The surface this binder covers on chloramphenicol acetyltransferase runs from a set of short strands and loops to a helix near the C-terminus, mixing exposed charges with small hydrophobic patches. The binder is a 65-residue miniprotein that meets it mainly with two helices.

Target sequence: MVTSYYSIDELKTIGLKCIGKNVRISRYANLYGADEIVIGNDVRIDDYVVLSGKIAIGNNVHIACYCGLFGSYGIELHDFAGLSARVLIYSATDDYSGKSLTNPTVPNKYRDVQGGRVILSRHTIIGAGSIIMHSVTVGEGAAVGAMSMVVKSVNPWTICMGSPARFVKERSRELLDKEKSYLDSIT

Starting binder: GMTDEEIFEEAVENLRSAVENYREMGYSDARIRELALSRYPYLDEYMPEDNGDFPSLEEVIDELL

The predicted pose of the binder on its target:
Amino acid sequence: MVTSYYSIDELKTIGLKCIGKNVRISRYANLYGADEIVIGNDVRIDDYVVLSGKIAIGNNVHIACYCGLFGSYGIELHDFAGLSARVLIYSATDDYSGKSLTNPTVPNKYRDVQGGRVILSRHTIIGAGSIIMHSVTVGEGAAVGAMSMVVKSVNPWTICMGSPARFVKERSRELLDKEKSYLDSIT
Amino acid sequence: GMTDEEIFEEAVENLRSAVENYREMGYSDARIRELALSRYPYLDEYMPEDNGDFPSLEEVIDELL
Repeated sequence: MVTSYYSIDELKTIGLKCIGKNVRISRYANLYGADEIVIGNDVRIDDYVVLSGKIAIGNNVHIACYCGLFGSYGIELHDFAGLSARVLIYSATDDYSGKSLTNPTVPNKYRDVQGGRVILSRHTIIGAGSIIMHSVTVGEGAAVGAMSMVVKSVNPWTICMGSPARFVKERSRELLDKEKSYLDSIT
Repeated sequence: GMTDEEIFEEAVENLRSAVENYREMGYSDARIRELALSRYPYLDEYMPEDNGDFPSLEEVIDELL
């Protein structure tokens, strides 16, 4: 595998707020506000990922290449969450109505930024190219198909897709049996 | 800072979700405590240096059990 992961010693110098064990972060990932970022155990962050702001990552999380996480209002990735390539998560957006000025080059008093924490609950999987908007909770075990636009929270153990994303079907919970086997094999 | 407190609270919610999941799987309280302590030790190291009343990892786990 071609990789440019930081060495263990280099990881300690990035300035993450907290970092667990068995963490691999590509040198080509960009971490803005690293002192606001928490990373648990068994996490892999691939090339060209952008992490910005208040981000909490649990255990057994994969953030595939080209993902962007913009966490000015908070982003949580719980245990066993996975992001496929080119997933974007926005914890904030400008008001597009034409009532306010937009974008970060303008002083805040002229903007009307809408924001809210985004939560990807345990066992969630986000398909490649999907976008998750502010104030969304993707419920435990939910799956989002590729190229989807998630603007509202997703119920646990469901599969959704589309732009805007809509319910497709229930998702099997059988993966929980595999998690138990995994947990039984470790400390 | 407030940022540290927010991040800590977010991490504790992940732990709460995990403990609930372990209980649903039928693990004993003793095994849940073992799993939580082994998988979330970084929460103890995350305590802010400023004058906060944040509980220890053991205290959080005991409250959840």

Every structure and outcome here is computed, and none comes from an assay. Each variant is compared with the parent sequence, the best design up to that point. Target residues are labelled as such, and all others belong to the binder.

Initially, helix 1 faces target K54, E76 and D79, the loop after it meets the target's terminal helix, and helix 2 runs from target L183 back toward target V38.

## Variant 1: D4I, E10N

What this variant does to predicted binding is reduce it. Both mutations remove a negative charge from helix 1. Position 4 has no steady target contact before or after. E10 lies against the like-charged target E76, and N10 loses that contact without finding another. The contacts do not reveal which mutation is responsible.

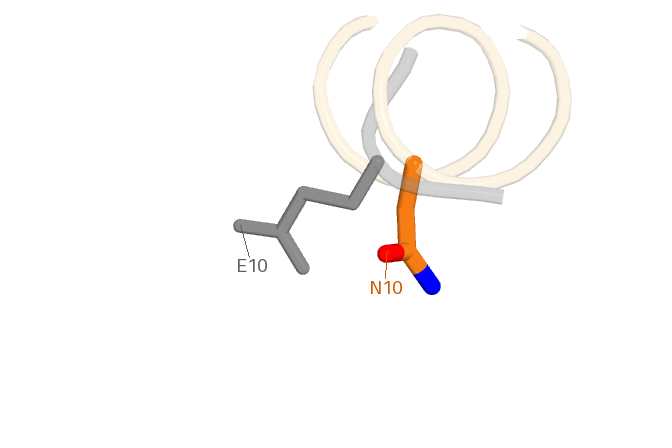
E10N, with the old binder laid onto the new pose and no target residue near enough to draw; close-ups show old side chains in gray, new ones in orange and target residues in blue. Dashes in these pictures mark polar contacts in a single prediction; the text counts only contacts that most of the models share.

## Variant 2: D4G, Y27L

Think of this pair as a large downgrade to predicted binding. No reliable placement of the binder emerges. In the parent, loop residue Y27 rests on target L183 and hydrogen-bonds to target D184 and the backbone of target K180. Leucine has no hydroxyl for such bonds, though glycine at position 4 may also loosen helix 1.

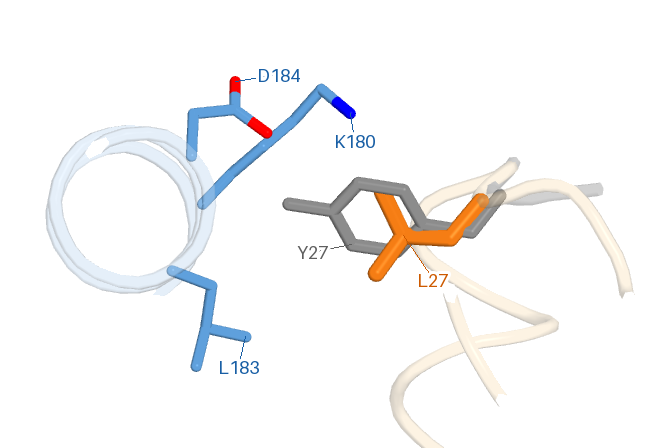
Y27L beside target K180, L183 and D184.

## Variant 3: E10N, N21S

This combination is predicted to favor complex formation. N10 stays against target E76, now without charge repulsion, and hydrogen-bonds to target R117. Further along helix 1, S21 gives up the asparagine's bond to target E179 but still touches target R122, as S17 now does. Relief of repulsion is plausible, yet E10N also appears in variant 1, so its partner mutation seems to matter. Both mutations enter the parent sequence.

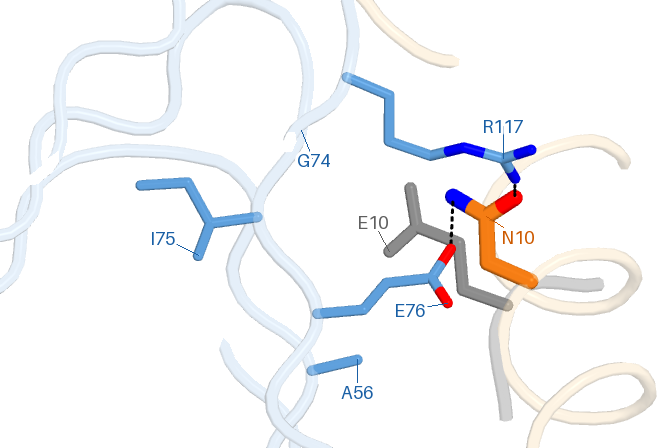
E10N among target A56, E76 and R117.

## Variant 4: M2L, A18F

For this binder, these mutations greatly hinder predicted binding. The complex has no dependable model. M2, near the N-terminus, had leaned on target K54, while A18 in helix 1 had only grazed target D79 and R122. A phenyl ring may crowd that polar spot, but its effect cannot be separated from that of M2L.

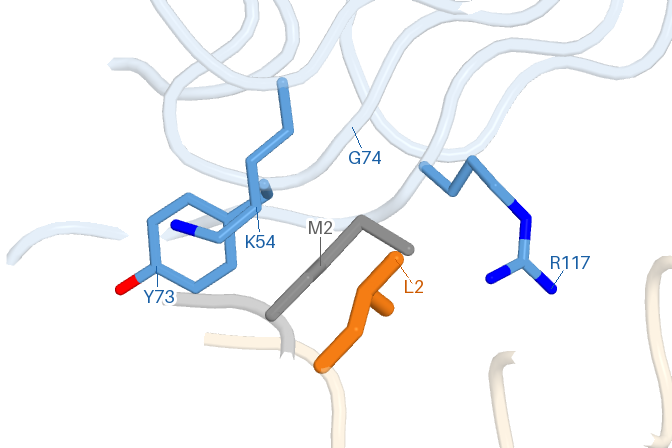
M2L near target K54, Y73, G74 and R117.

## Variant 5: R31V, R39Q

Introducing this pair is expected to lower binding sharply. The binder's position becomes uncertain. Both arginines sit in helix 2, where the parent's R31 hydrogen-bonds to the backbone of target L183. R39 forms a salt bridge with target D79, bonds to target N60 and lies along target N59 and L183. The shorter, neutral replacements probably cannot rebuild this network.

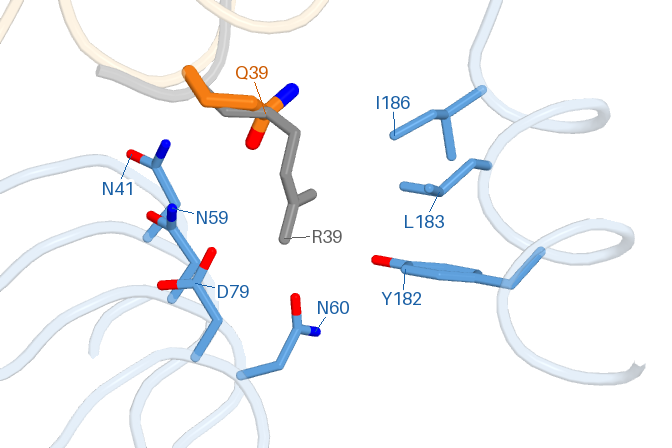
R39Q laid onto the parent's pose, near target N59, N60, D79 and L183.

## Variant 6: E13D, Y27P, Y40P

The computed flag on this trio is a large affinity loss. No convincing complex forms in the model. E13 in helix 1 only brushes the target, but Y27 grips the target's terminal helix and Y40 hydrogen-bonds to target D79. Proline removes both tyrosines' bonding groups and may also distort helix 2.

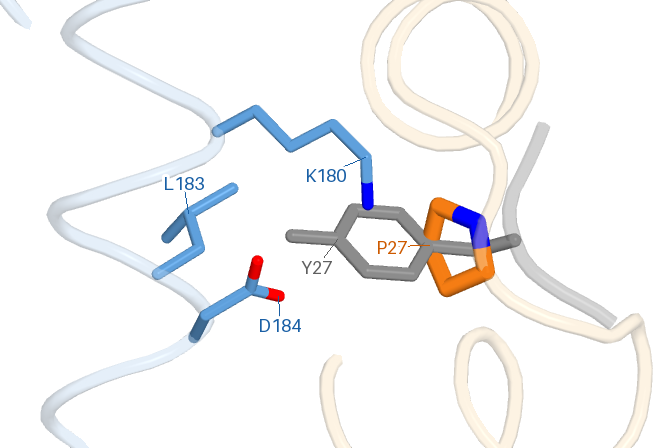
Y27P laid onto the parent's pose, beside target K180, L183 and D184.

## Variant 7: S38F

What S38F does to predicted binding is essentially nothing. The serine in helix 2 hardly reaches target N41, whereas phenylalanine settles against target I186 and T187, and R31 gains a hydrogen bond to target T187. A ring suits that partly hydrophobic tip, but the added contacts bring no clear benefit. The parent stays.

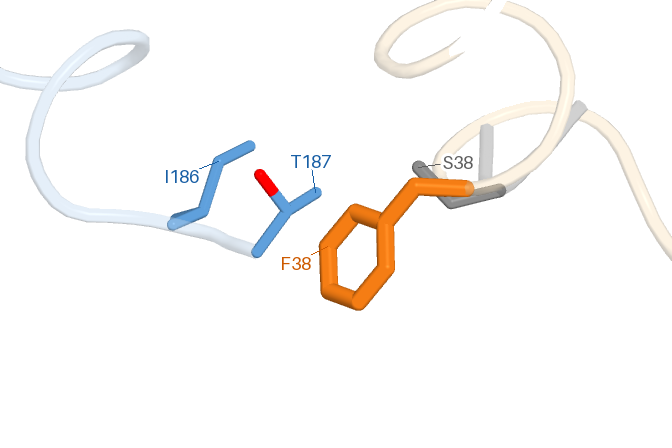
S38F against target I186 and T187.

## Variant 8: N14K, Y46E

Think of this pair as neutral for predicted binding. In helix 1, K14 keeps the asparagine's contact with target H78 and adds a salt bridge to target E76. In helix 2, E46 still touches target V38 but loses the tyrosine's packing on target K17. Gains and losses may cancel, and neither mutation is kept.

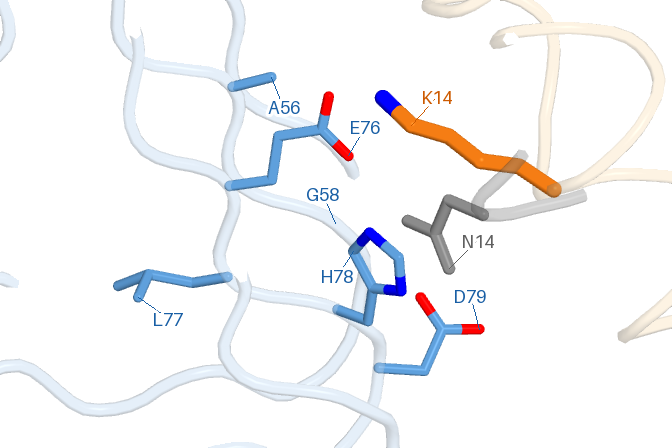
N14K near target E76, H78 and D79.

## Variant 9: E13L, Y40I

These mutations are predicted to strongly disfavor complex formation. The model cannot place the binder with confidence. E13 lies at the fringe of target E76, H78 and R117, so the likelier cost is at position 40, where isoleucine cannot hydrogen-bond to target D79. The pairing leaves that unproven.

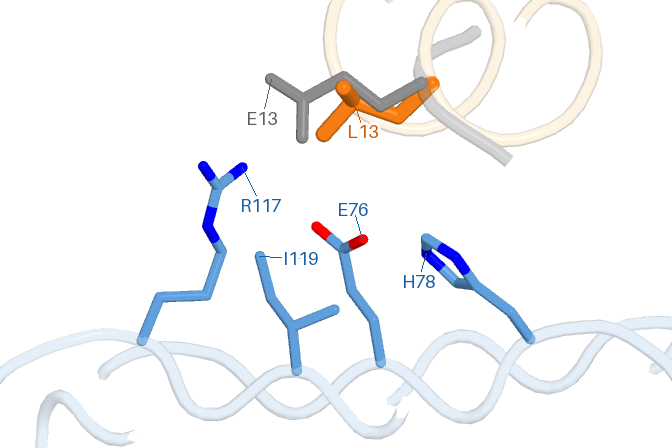
E13L laid onto the parent's pose, near target E76, H78 and R117.

## Variant 10: M2W

For this binder, M2W is binding-neutral in the prediction. Methionine touches only target K54, while the broad indole also covers target E36 and I55, with a hydrogen bond to the backbone of target E36. Elsewhere, the links from D4 to target K17 and from N10 to target R117 disappear, perhaps offsetting the gain. The parent is unchanged.

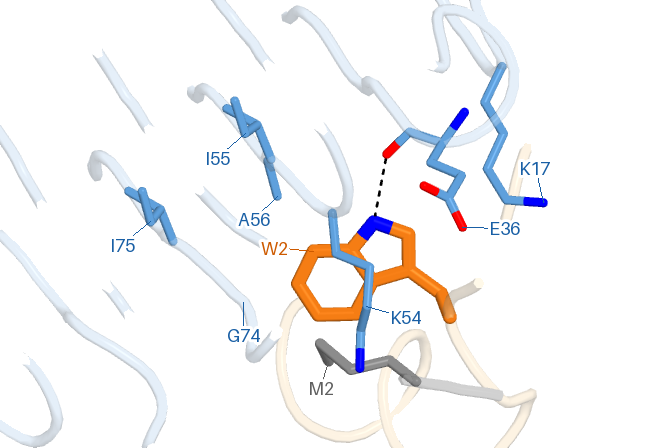
M2W against target E36, K54 and I55.

## Variant 11: N10Q, Y27D, Y40D

Introducing these three is expected to lower binding greatly. No trustworthy pose remains. Glutamine lengthens the side chain that bonds to target R117. The aspartates replace two hydrogen-bonding rings with negative charges, at positions facing target D184 and D79, so repulsion could compound the lost packing and bonds.

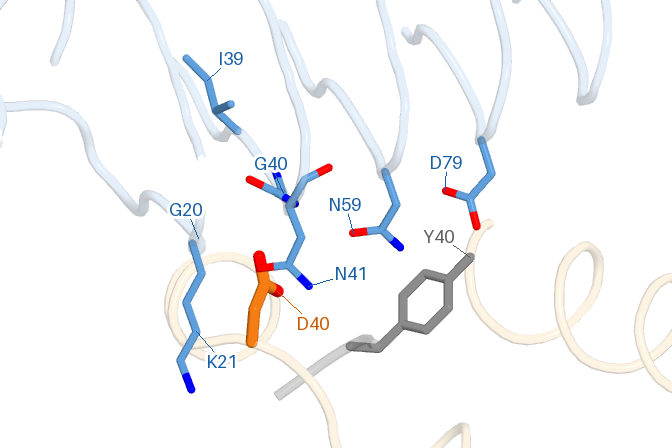
Y40D laid onto the parent's pose, near target N41, N59 and D79.

## Variant 12: E13P, A18K

The prediction flags this pair as a large affinity loss. P13 makes no steady contact and may kink helix 1. K18 forms a salt bridge with target D79, but R39 and Y40 both lose their bonds to that aspartate, and R39 leaves target L183. A new ion pair may be a poor trade when it displaces existing partners.

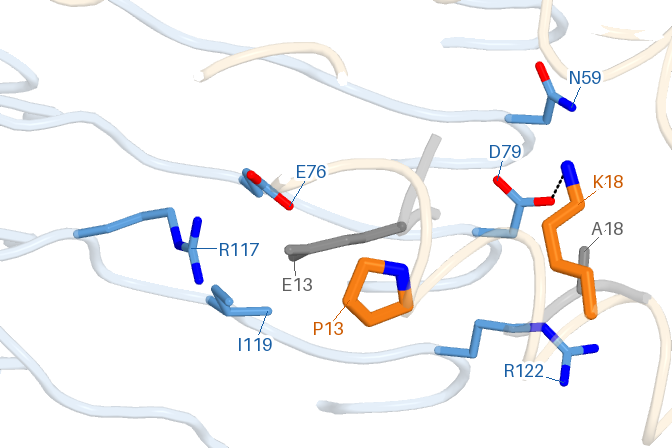
A18K and E13P, with target E76, D79, R117 and R122.

## Variant 13: Y22F, Y27F, R31E

What this variant does to predicted binding is reduce it severely. Its docking is unresolved. In the parent, all three positions contact target L183. Phenylalanine preserves the rings at 22 and 27 but drops their hydroxyls, while R31E puts a negative charge near target D184. Any of these changes could contribute.

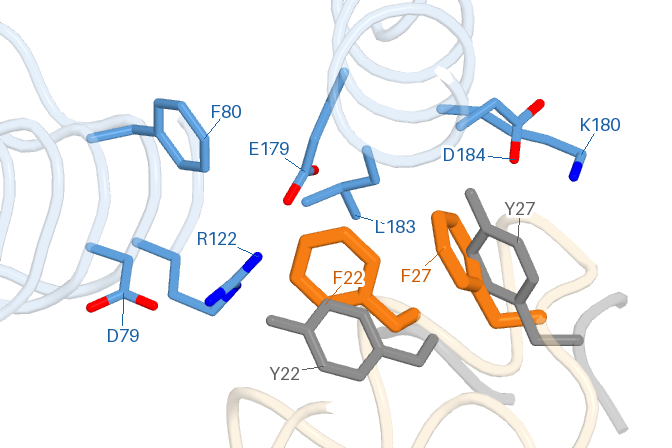
Y27F and Y22F laid onto the parent's pose, near target K180, L183 and D184.

## Variant 14: Y42I

Think of Y42I as a downgrade to predicted binding. This helix 2 tyrosine covers target C18, V38 and G40. Isoleucine retains the first two but misses the glycine, and R39 loses its salt bridge to target D79. Glycine leaves backbone exposed, which a flat ring probably covers better than a short, branched side chain.

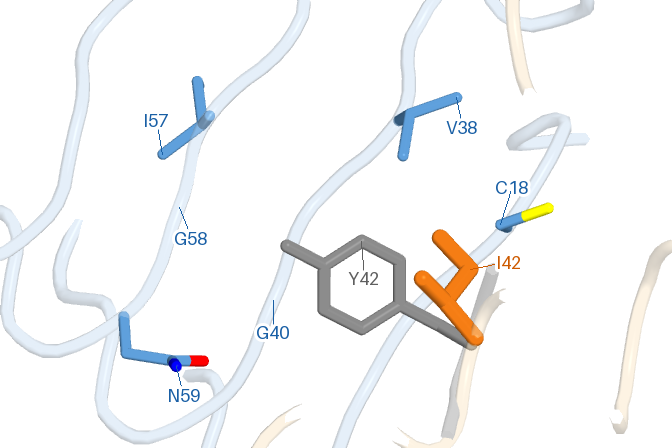
Y42I over target C18, V38 and G40.

## Variant 15: Y40L

Y40L is predicted to strongly disfavor complex formation. The hydrogen bond to target D79 vanishes and leucine finds no steady contact. Even N10, on the other helix, loses target E76 and R117. This lone mutation isolates the tyrosine's importance, and suggests that its ring and hydroxyl help position the whole binder.

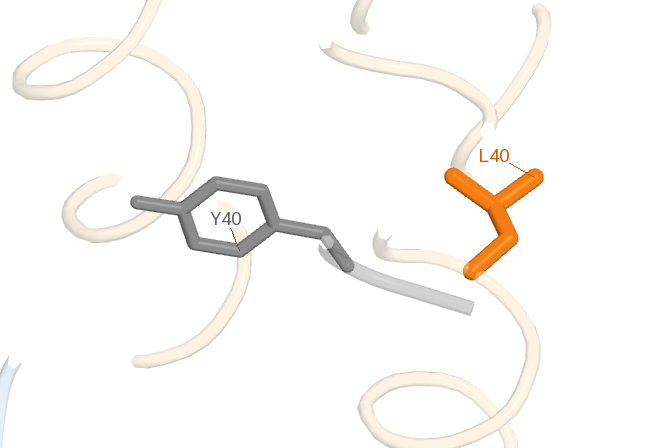
Y40L, with the old binder laid onto the new pose and no target residue near enough to draw.

## Variant 16: M2W, A36L, S38F

For this binder, the combination helps predicted binding. W2 extends methionine's reach from target K54 to target E36 and I55, and F38 covers target I186 and T187, which serine did not. E24 gains a salt bridge with target R173 and packs against target L176.

Position 36, in helix 2, has no steady target contact as alanine or leucine. Since M2W and S38F are each neutral alone, they may work together, or L36 may support the fold. The contacts cannot decide. All three join the parent sequence.

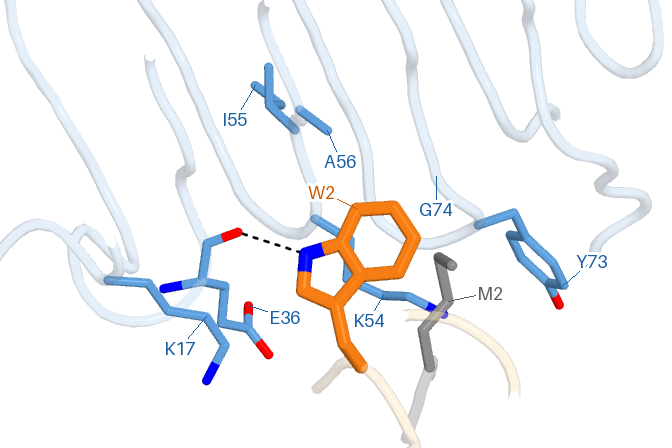
M2W beside target E36, K54, I55 and A56.

## Variant 17: R31K

Introducing R31K is expected to leave binding intact. In the current parent, R31 forms a salt bridge with target D184 and a hydrogen bond with target T187. Lysine retains only the hydrogen bond, which suggests that this salt bridge is dispensable. The parent keeps arginine.

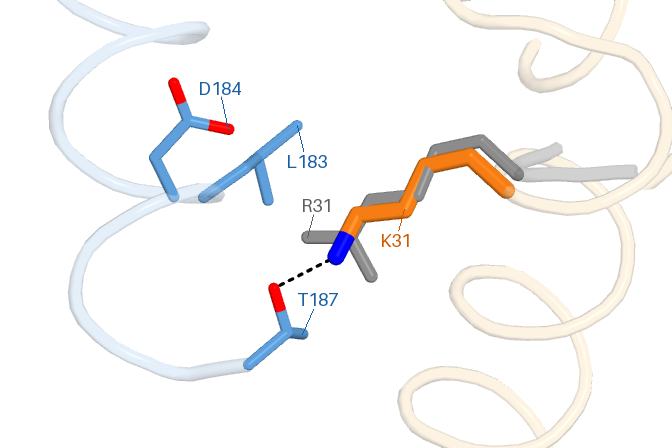
R31K near target L183, D184 and T187.

## Variant 18: Y42W

The computed flag on Y42W is an affinity gain. In this parent, tyrosine touches target C18, G40 and N41. Tryptophan leaves target N41 but spans target C18, V38, G40, G58 and N59, and hydrogen-bonds to the last. Its larger face appears to suit this glycine-rich patch, consistent with the result for isoleucine. The mutation is kept.

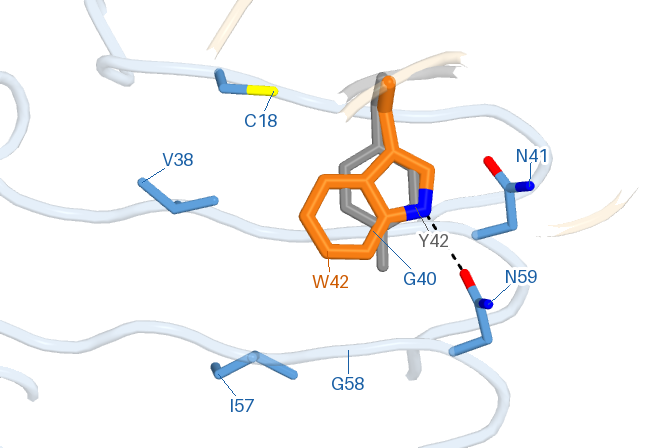
Y42W over target C18, V38, G40, G58 and N59.

## What the target asks of a binder

The best design carries M2W, E10N, N21S, A36L, S38F and Y42W. Its predicted binding is far better than that of the starting binder, and its interface is modelled with confidence.

Final binder: GWTDEEIFENAVENLRSAVESYREMGYSDARIRELLLFRYPWLDEYMPEDNGDFPSLEEVIDELL

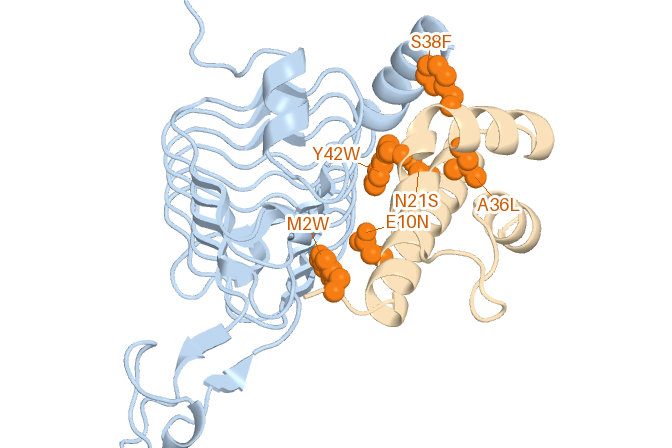
The final complex, with the target in pale blue, the binder in pale orange and side chains that differ from the start as orange spheres.

The predictions most clearly favor tyrosine at position 40, bonding to target D79, and a broad aromatic at 42, with tryptophan ahead of tyrosine and isoleucine behind. They also support keeping R39 paired with target D79 and Y27 bonded to the target's terminal helix, although those positions are only changed alongside others. Position 31 accepts either arginine or lysine.

At the edges, the favored design places large rings at 2 and 38, which help only in the combination that includes L36. In helix 1 it has a neutral asparagine at 10 beside target E76, together with serine at 21.

The predictions argue against aliphatic replacements at 40 or 42. Less directly, they warn against prolines in the helices, acidic side chains facing target D79 or D184, and bulky residues at 18 that could disturb the bonds around target D79.